# Changing a minibinder against a Periweissella MerR family regulator

The target is a MerR family transcriptional regulator from Periweissella, possibly a single domain of it.

Target sequence: MEKEPVQYQLFRKIFSAERMVFRIGELSAMTGVSSRQLRYWEQKNYIQAMERGDEQAARSYRFREYARVMGIKYFQDQGYTLSASVKKINEYIDMANFVHVFVKEAIQTIEDYGDHIEIDLGWFDEATQQRLIAVQKDGKVTYKIIER

Starting binder: SKNSQLFEFLHSLLKKVYRELNPDGDNEEGEKILEELRKKYEESNGSMSKEELEKLIDDYFKKILKITGASSGAVSIVKIVIKFYFKIALSFLD

Here is the predicted structure of the unmutated complex.
């Protein structure tokens, strides 16, 4: 089976925080929270748009703000006030962000062999030059250790 | 609806994949494919299962990659990314 190393750059770009950004209309459609409500939440500093060099540039939101909006909505549906819902999600948002960053940073290379995919997850033990490789085949994931 | 929100998330993701693969080019062909995807979703009138939605997104993801000249390897890699975000969106909607 033939390696496809150029495709790894596509993964890194798409998974990049700079590419996983949303305009307010997209965020509204994805979350079911109206743009009017989202603008109000931003005004109250409950969610944050990305920094802009020009104050009149269109607002963008990182993926973590999508997660935050969904969390606020979830706790409001549980009966919490808006401010209490914001406080609740802020207790969890760092873990959600950690998982996203972990996935992005843990994956070093992706090689497609046609009948399976191998994912280099980095050093298993750097002192012995051992790498941890995830092997995905037929919807299942196994692991192997190799020396490099 | 939950399916509608999930669809909008995945549709936005496919749009970002296309724009990344076609940064300098004419967006017309990709936009037609993305519009066709939306029409097919809307024809279901909200009756599409999560598995049917995933299949629909996968089919149109492959179309997007094909018009950009991406290999089968690229299809596999971006499919991993889409499945990851699909599971995250589902966890919020359940």
């Amino acid at each position: 089976m033939e390696k496809e190393p150029v495709q790894y750059q596509l993964f890194r770009k798409i998974f990049s925080a700079e590419r996983m950004v949303f305009r307010i209309g997209e965020l509204s459609a994805m979350t079911g929270v109206s743009s009017r409500q989202l603008r109000y939440w931003e005004q109250k500093n409950y969610i944050q748009a990305m920094e802009r060099g020009d104050e009149q540039a269109a607002r963008s939101y990182r993926f973590r703000e999508y997660a935050r909006v969904m969390g606020i909505k979830y706790f409001q549906d549980q009966g919490y006030t808006l401010s209490a819902s914001v406080k609740k999600i802020n207790e969890y948002i760092d873990m959600a962000n950690f998982v996203h960053v972990f996935v992005k940073e843990a994956i070093q290379t992706i090689e497609d062999y046609g009948d399976h995919i191998e994912i280099d997850l980095g050093w298993f033990d750097e002192a012995t030059q051992q790498r941890l490789i995830a092997v995905q085949k037929d919807g299942k994931v196994t692991y192997k250790i190799i020396e490099r | 609806s939950k399916n509608s929100q999930l669809f909008e998330f995945l549709h936005s993701l496919l749009k970002k994949v296309y724009r990344e693969l076609n940064p300098d080019g004419d967006n017309e062909e990709g936009e037609k494919i993305l519009e066709e995807l939306r029409k097919k979703y809307e024809e279901s009138n909200g009756s599409m299962s999560k598995e049917e939605l995933e299949k629909l997104i996968d089919d149109y993801f492959k179309k997007i990659l094909k018009i950009t000249g991406a290999s089968s390897g690229a299809v596999s890699i971006v499919k991993i990314v889409i499945k990851f975000y699909f599971k995250i969106a589902l966890s919020f909607l359940d």

All structures and binding effects here come from computation rather than measurement.

1. Valine in place of the binder's Leu13, with phenylalanine in place of Lys16, leaves its predicted hold far tighter than in the starting design. Position 13 still touches the target's Met20. Lys16 had a salt bridge to target Glu26 and a hydrogen bond to the Val21 backbone; the new ring instead lies against Ile14, Ala17, Arg19 and Met20, while binder Lys15 takes over the salt bridge. Covering this largely nonpolar patch plausibly helps, though neither change is tested alone. Both are carried forward as the baseline.

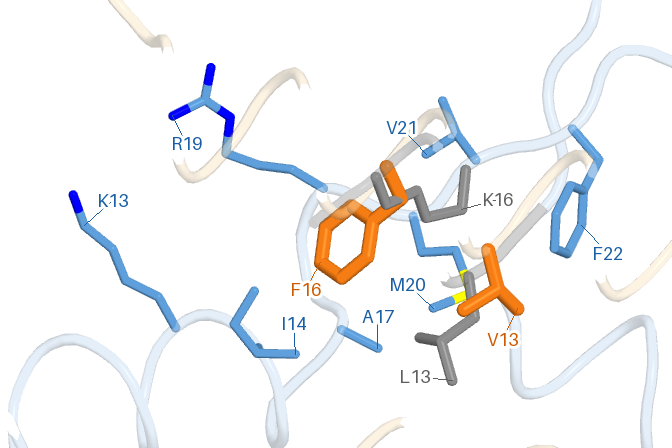
Phenylalanine in place of binder Lys16 and valine in place of Leu13, near target Ile14, Ala17, Arg19 and Met20, with old side chains gray, new ones orange and target residues blue. Each close-up shows one of several predicted models, with close polar atoms joined by dashes; the discussion ignores those that don't recur across predictions.

2. With leucine in place of Phe16 and aspartate in place of Glu20, the binder is predicted to bind far less readily than the baseline. Leu16 touches the target's Met20 and Phe22 but gives up Ile14, Ala17 and Arg19. Asp20 keeps the salt bridge to target Arg19 while moving from Ile14 to Lys13. Both changes may cost nonpolar contact, and neither is kept.

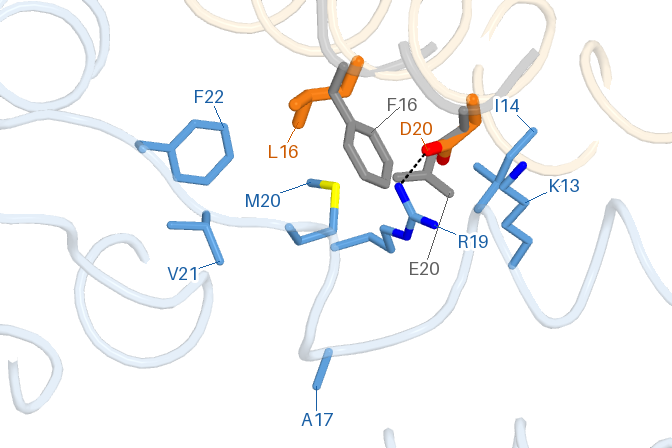
Leucine in place of binder Phe16 and aspartate in place of Glu20, near target Lys13, Ile14, Arg19 and Met20.

3. Glutamine in place of the binder's Phe16, with valine in place of Phe84, weakens the modelled interaction. Gln16 hydrogen-bonds to the backbone of target Arg19 and retains Met20, but loses Ile14 and Ala17. Val84 still reaches target Phe15. A hydrogen bond may be poor payment for a ring's broad surface, although the smaller residue at 84 could also matter. The baseline stands.

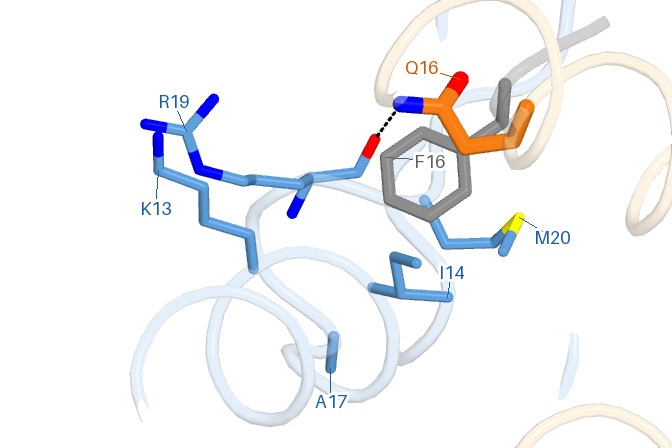
Glutamine in place of binder Phe16, beside target Ile14, Ala17, Arg19 and Met20.

4. The candidate with tyrosine in place of Gln5 and isoleucine in place of Val81 is expected to associate far less readily than the baseline. In the baseline, Gln5 lies against the target's Met30, Thr31 and Gly32, and Val81 against Phe11, Ile14 and Phe15. Larger side chains might crowd either site, but the candidate cannot be placed reliably on the target, so the cause is unknown. It is dropped.

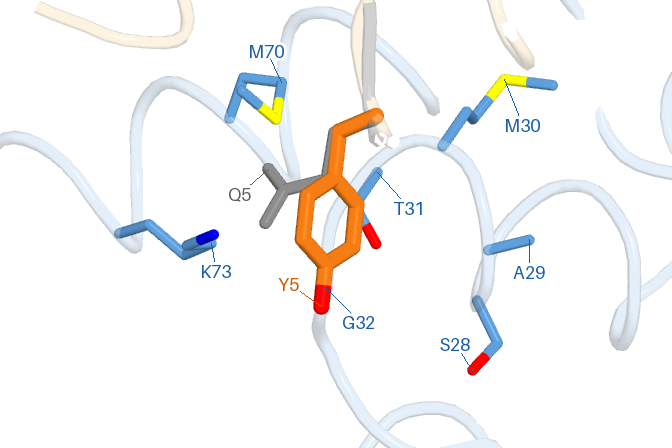
Tyrosine in place of binder Gln5, laid onto the baseline's pose near target Met30, Thr31 and Gly32.

5. After methionine goes in place of the binder's Gly73 and valine in place of Ile88, predicted affinity is about the same. Gly73 only grazed the target's Gln7, whereas methionine rests on Gln7 and Glu111. Shortening residue 88 nearly removes its contact with target Phe63. A gain and a loss may cancel, or both may be minor. The baseline is unchanged.

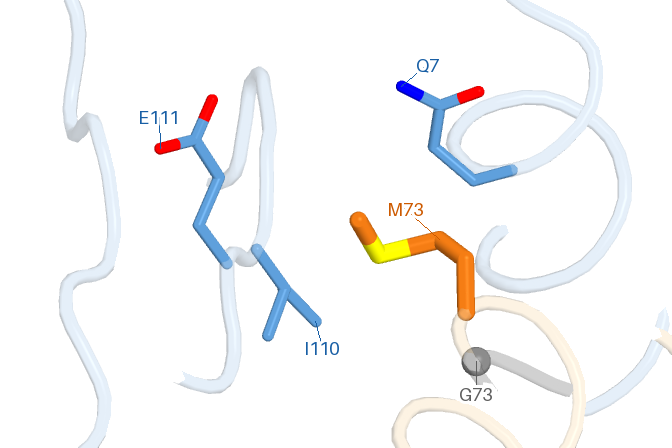
Methionine in place of binder Gly73, near target Gln7, Ile110 and Glu111.

6. Leucine in place of the binder's Glu20, with tyrosine in place of Ala74, leaves the computed hold far looser. Leu20 touches the target's Leu10 and Ile14 but cannot form a salt bridge with Arg19. Tyr74 reaches target Val6, Gln7 and Leu10, while binder Ile77 and Val78 lose Leu10. The missing charge pair, or a bulky ring displacing its neighbours, could be responsible. Both changes are discarded.

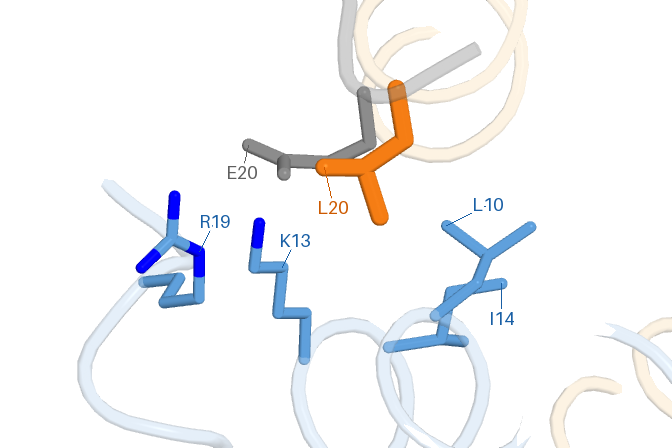
Leucine in place of binder Glu20, among target Leu10, Lys13, Ile14 and Arg19.

7. With aspartate in place of Glu20 and leucine in place of Ala74, the binder is predicted to bind less readily. The salt bridge to target Arg19 survives, and Leu74 settles on Leu10, which alanine only brushed. However, binder Ile77 again loses Leu10, and Phe16 slides from the target's Ile14 and Ala17 toward Val21 and Phe22. Enlarging residue 74 may simply take contact from a neighbour, though the shorter acid could contribute. The baseline remains.

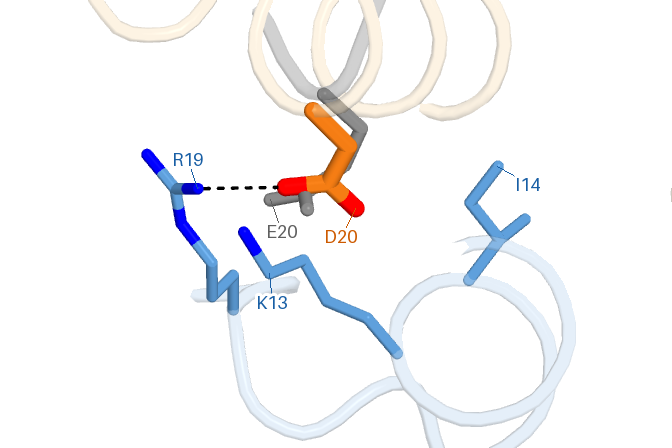
Aspartate in place of binder Glu20, beside target Lys13, Ile14 and Arg19.

8. Tyrosine in place of the binder's Ile77, with aspartate in place of Tyr85, weakens the predicted interaction. Residue 77 keeps the target's Phe11 but trades Gln7 and Leu10 for Val6 and Tyr8. Asp85 hydrogen-bonds to target His100 and the Ala17 backbone, abandoning Met20 and Phe63. The whole binder shifts, which clouds the explanation, but a small charged group probably covers this nonpolar surface poorly. Neither change is retained.

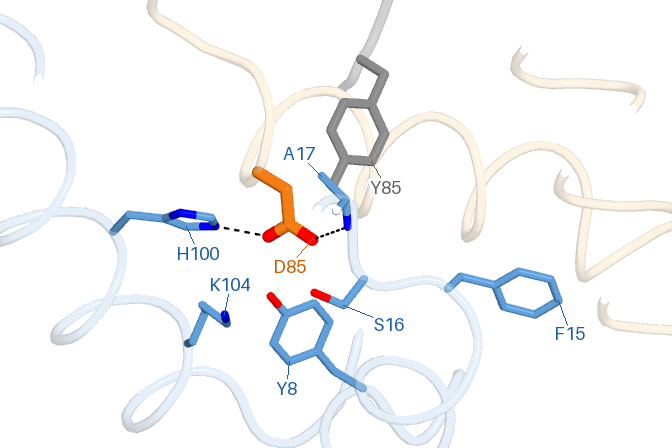
Aspartate in place of binder Tyr85, near target Phe15, Ala17 and His100, with the baseline binder laid onto the new pose.

9. The candidate with phenylalanine in place of Ser12 and isoleucine in place of Val17 is expected to associate more readily than the baseline. Serine touched only the target's Phe22; the ring spreads across Met20, Phe22, Glu26 and Met30. Ile17 sits against target Ile14, which valine scarcely reached. Some neighbouring contacts fade, but both changes appear to fill underused space with nonpolar bulk. Their shares cannot be separated, and together they join the baseline.

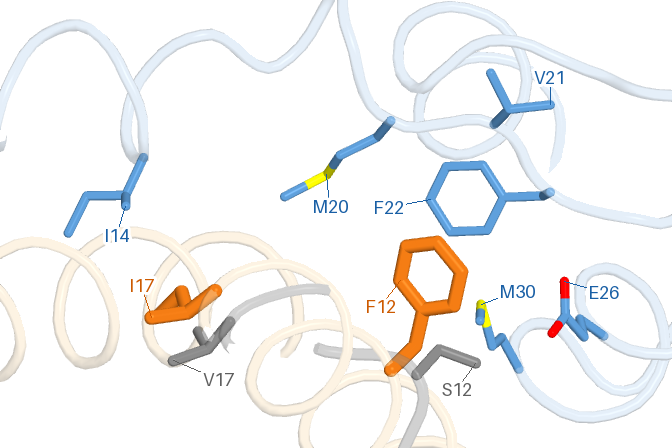
Phenylalanine in place of binder Ser12 and isoleucine in place of Val17, near target Ile14, Met20, Phe22, Glu26 and Met30.

10. After tyrosine goes in place of the binder's Val81 and tryptophan in place of Phe84, computed affinity is lower than the new baseline's. Tyr81 gains a hydrogen bond to the backbone of target Ile14 but loses Phe11. Trp84 keeps target Phe15 but loses His100, and binder Ile88 leaves Phe63. The larger rings may fit less snugly here, and they are not kept.

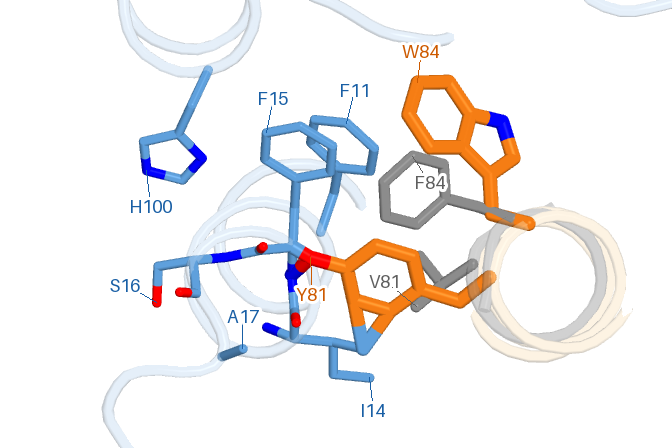
Tyrosine in place of binder Val81 and tryptophan in place of Phe84, near target Phe11, Ile14, Phe15 and His100.

11. Methionine in place of the binder's Val78, with serine in place of Phe84, leaves the modelled hold looser. Met78 adds the target's Leu10 to its contact with Ile14, but binder Ile77 loses Leu10 and Ile17 loses Ile14. Ser84 makes no lasting contact where the ring met target Phe15 and His100. That vacancy is a plausible cost, so far as it can be separated from the other change. The baseline stays.

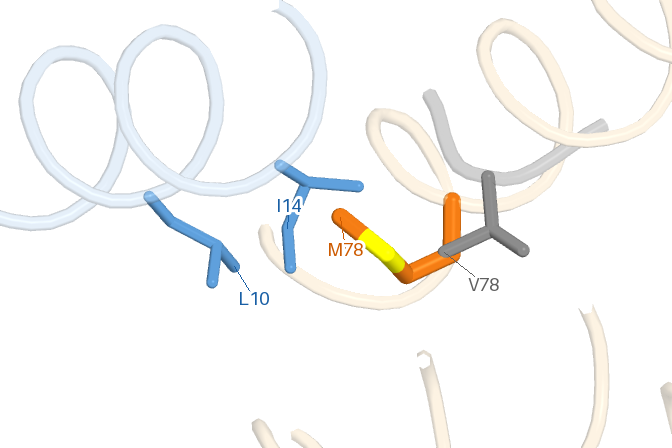
Methionine in place of binder Val78, beside target Leu10 and Ile14.

12. With phenylalanine in place of Lys15 and leucine in place of Phe92, the binder is predicted to bind less readily. The salt bridge to target Glu26 disappears, and the ring at 15 finds no stable partner. Leu92 keeps target Met70 and gains Tyr66 but loses Ala67 and Gly71, small residues that let a flat ring lie close to a helix. Either loss could matter, and the candidate is set aside.

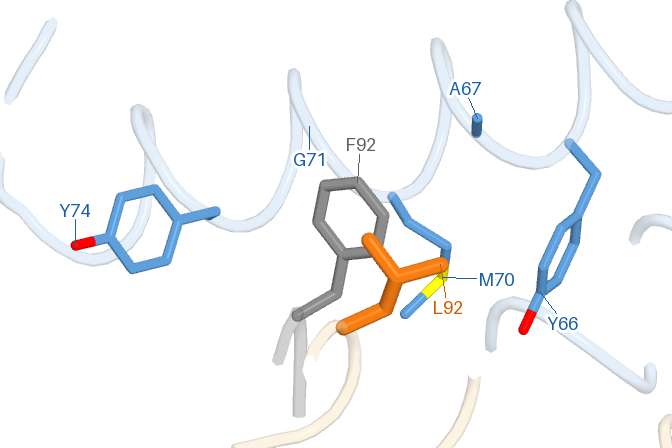
Leucine in place of binder Phe92, near target Tyr66, Ala67, Met70 and Gly71.

13. Isoleucine in place of the binder's Val81, with tyrosine in place of Phe92, weakens the computed interaction. Despite its extra carbon, Ile81 loses the target's Phe15, while Tyr92 trades Gly71 for Tyr66. Binder Ile77, Phe84 and Ile88 also lose contacts, suggesting that even small additions can unsettle this helix's fit. The baseline is retained.

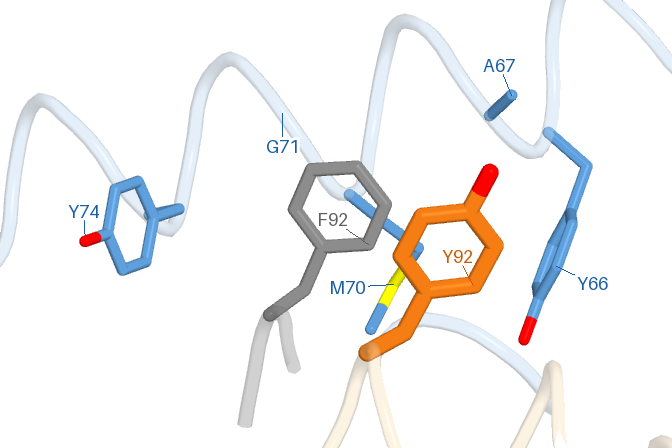
Tyrosine in place of binder Phe92, near target Tyr66, Ala67, Met70 and Gly71.

14. The candidate with tyrosine in place of both Phe9 and Phe12 is expected to associate about as readily as the baseline. Tyr9 still meets the target's Met30, Phe63 and Tyr66. Tyr12 preserves its ring contacts and adds a hydrogen bond to the backbone of target Val21, which may only repay the cost of shedding water. The hydroxyls seem tolerated but are not carried forward.

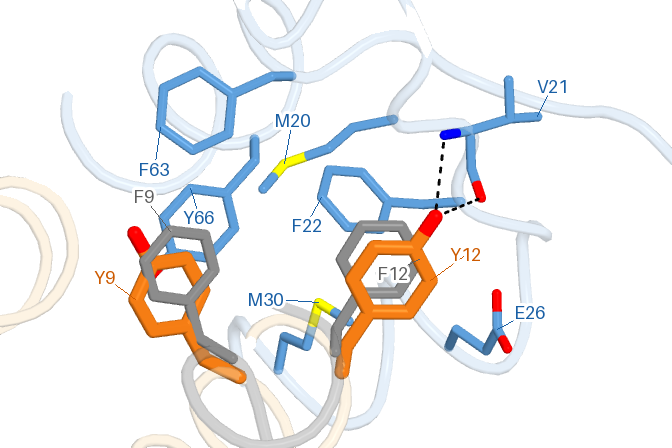
Tyrosine in place of binder Phe9 and Phe12, near target Val21, Phe22, Met30, Phe63 and Tyr66.

15. After tyrosine goes in place of the binder's Val81 and histidine in place of Leu93, predicted affinity is lower. Tyr81 this time keeps the target's Phe11 and Phe15 but loses Ile14, and binder Ile77, Val78 and Phe84 shed contacts. His93 retains target Met70 and hydrogen-bonds to Tyr66. Crowding at 81 would fit the earlier candidates, although histidine may share the blame. The baseline stands.

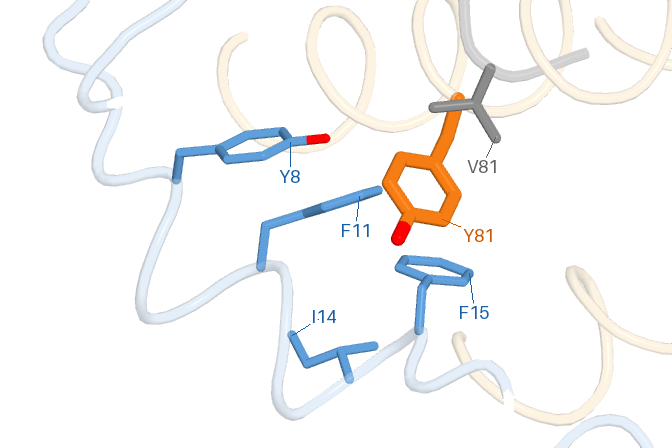
Tyrosine in place of binder Val81, among target Tyr8, Phe11, Ile14 and Phe15.

The best design is candidate 9, which carries Phe12, Val13, Phe16 and Ile17. It is predicted to bind far better than the starting design, with a confidently modelled interface.

Final binder: SKNSQLFEFLHFVLKFIYRELNPDGDNEEGEKILEELRKKYEESNGSMSKEELEKLIDDYFKKILKITGASSGAVSIVKIVIKFYFKIALSFLD

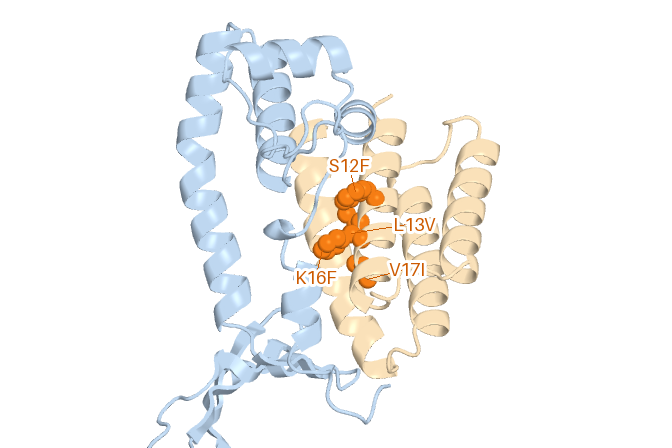
The whole final complex, with the target pale blue, the binder pale orange and side chains that differ from the start as orange spheres.

The predictions favor broad nonpolar coverage by the binder's first and fourth helices, though paired changes make each preference an inference. On the first helix, they favor aromatic rings at 9 and 12 around the target's Met30, phenylalanine at 16 over Ile14 and Met20, and isoleucine at 17 against Ile14. Binder Lys15 and Glu20 supply complementary charges for target Glu26 and Arg19.

On the fourth helix, they favor keeping Ala74 small and compact aliphatic residues at 77, 78 and 81, facing the target's Leu10, Phe11, Ile14 and Phe15. Binder Phe84 suits target Phe15 and His100, Tyr85 suits Met20 and Phe63, and Phe92 suits Ala67, Met70 and Gly71. The predictions argue against enlarging residues 74 or 81, removing the salt bridges, or trading a well-seated ring for a smaller side chain, even one that gains a hydrogen bond.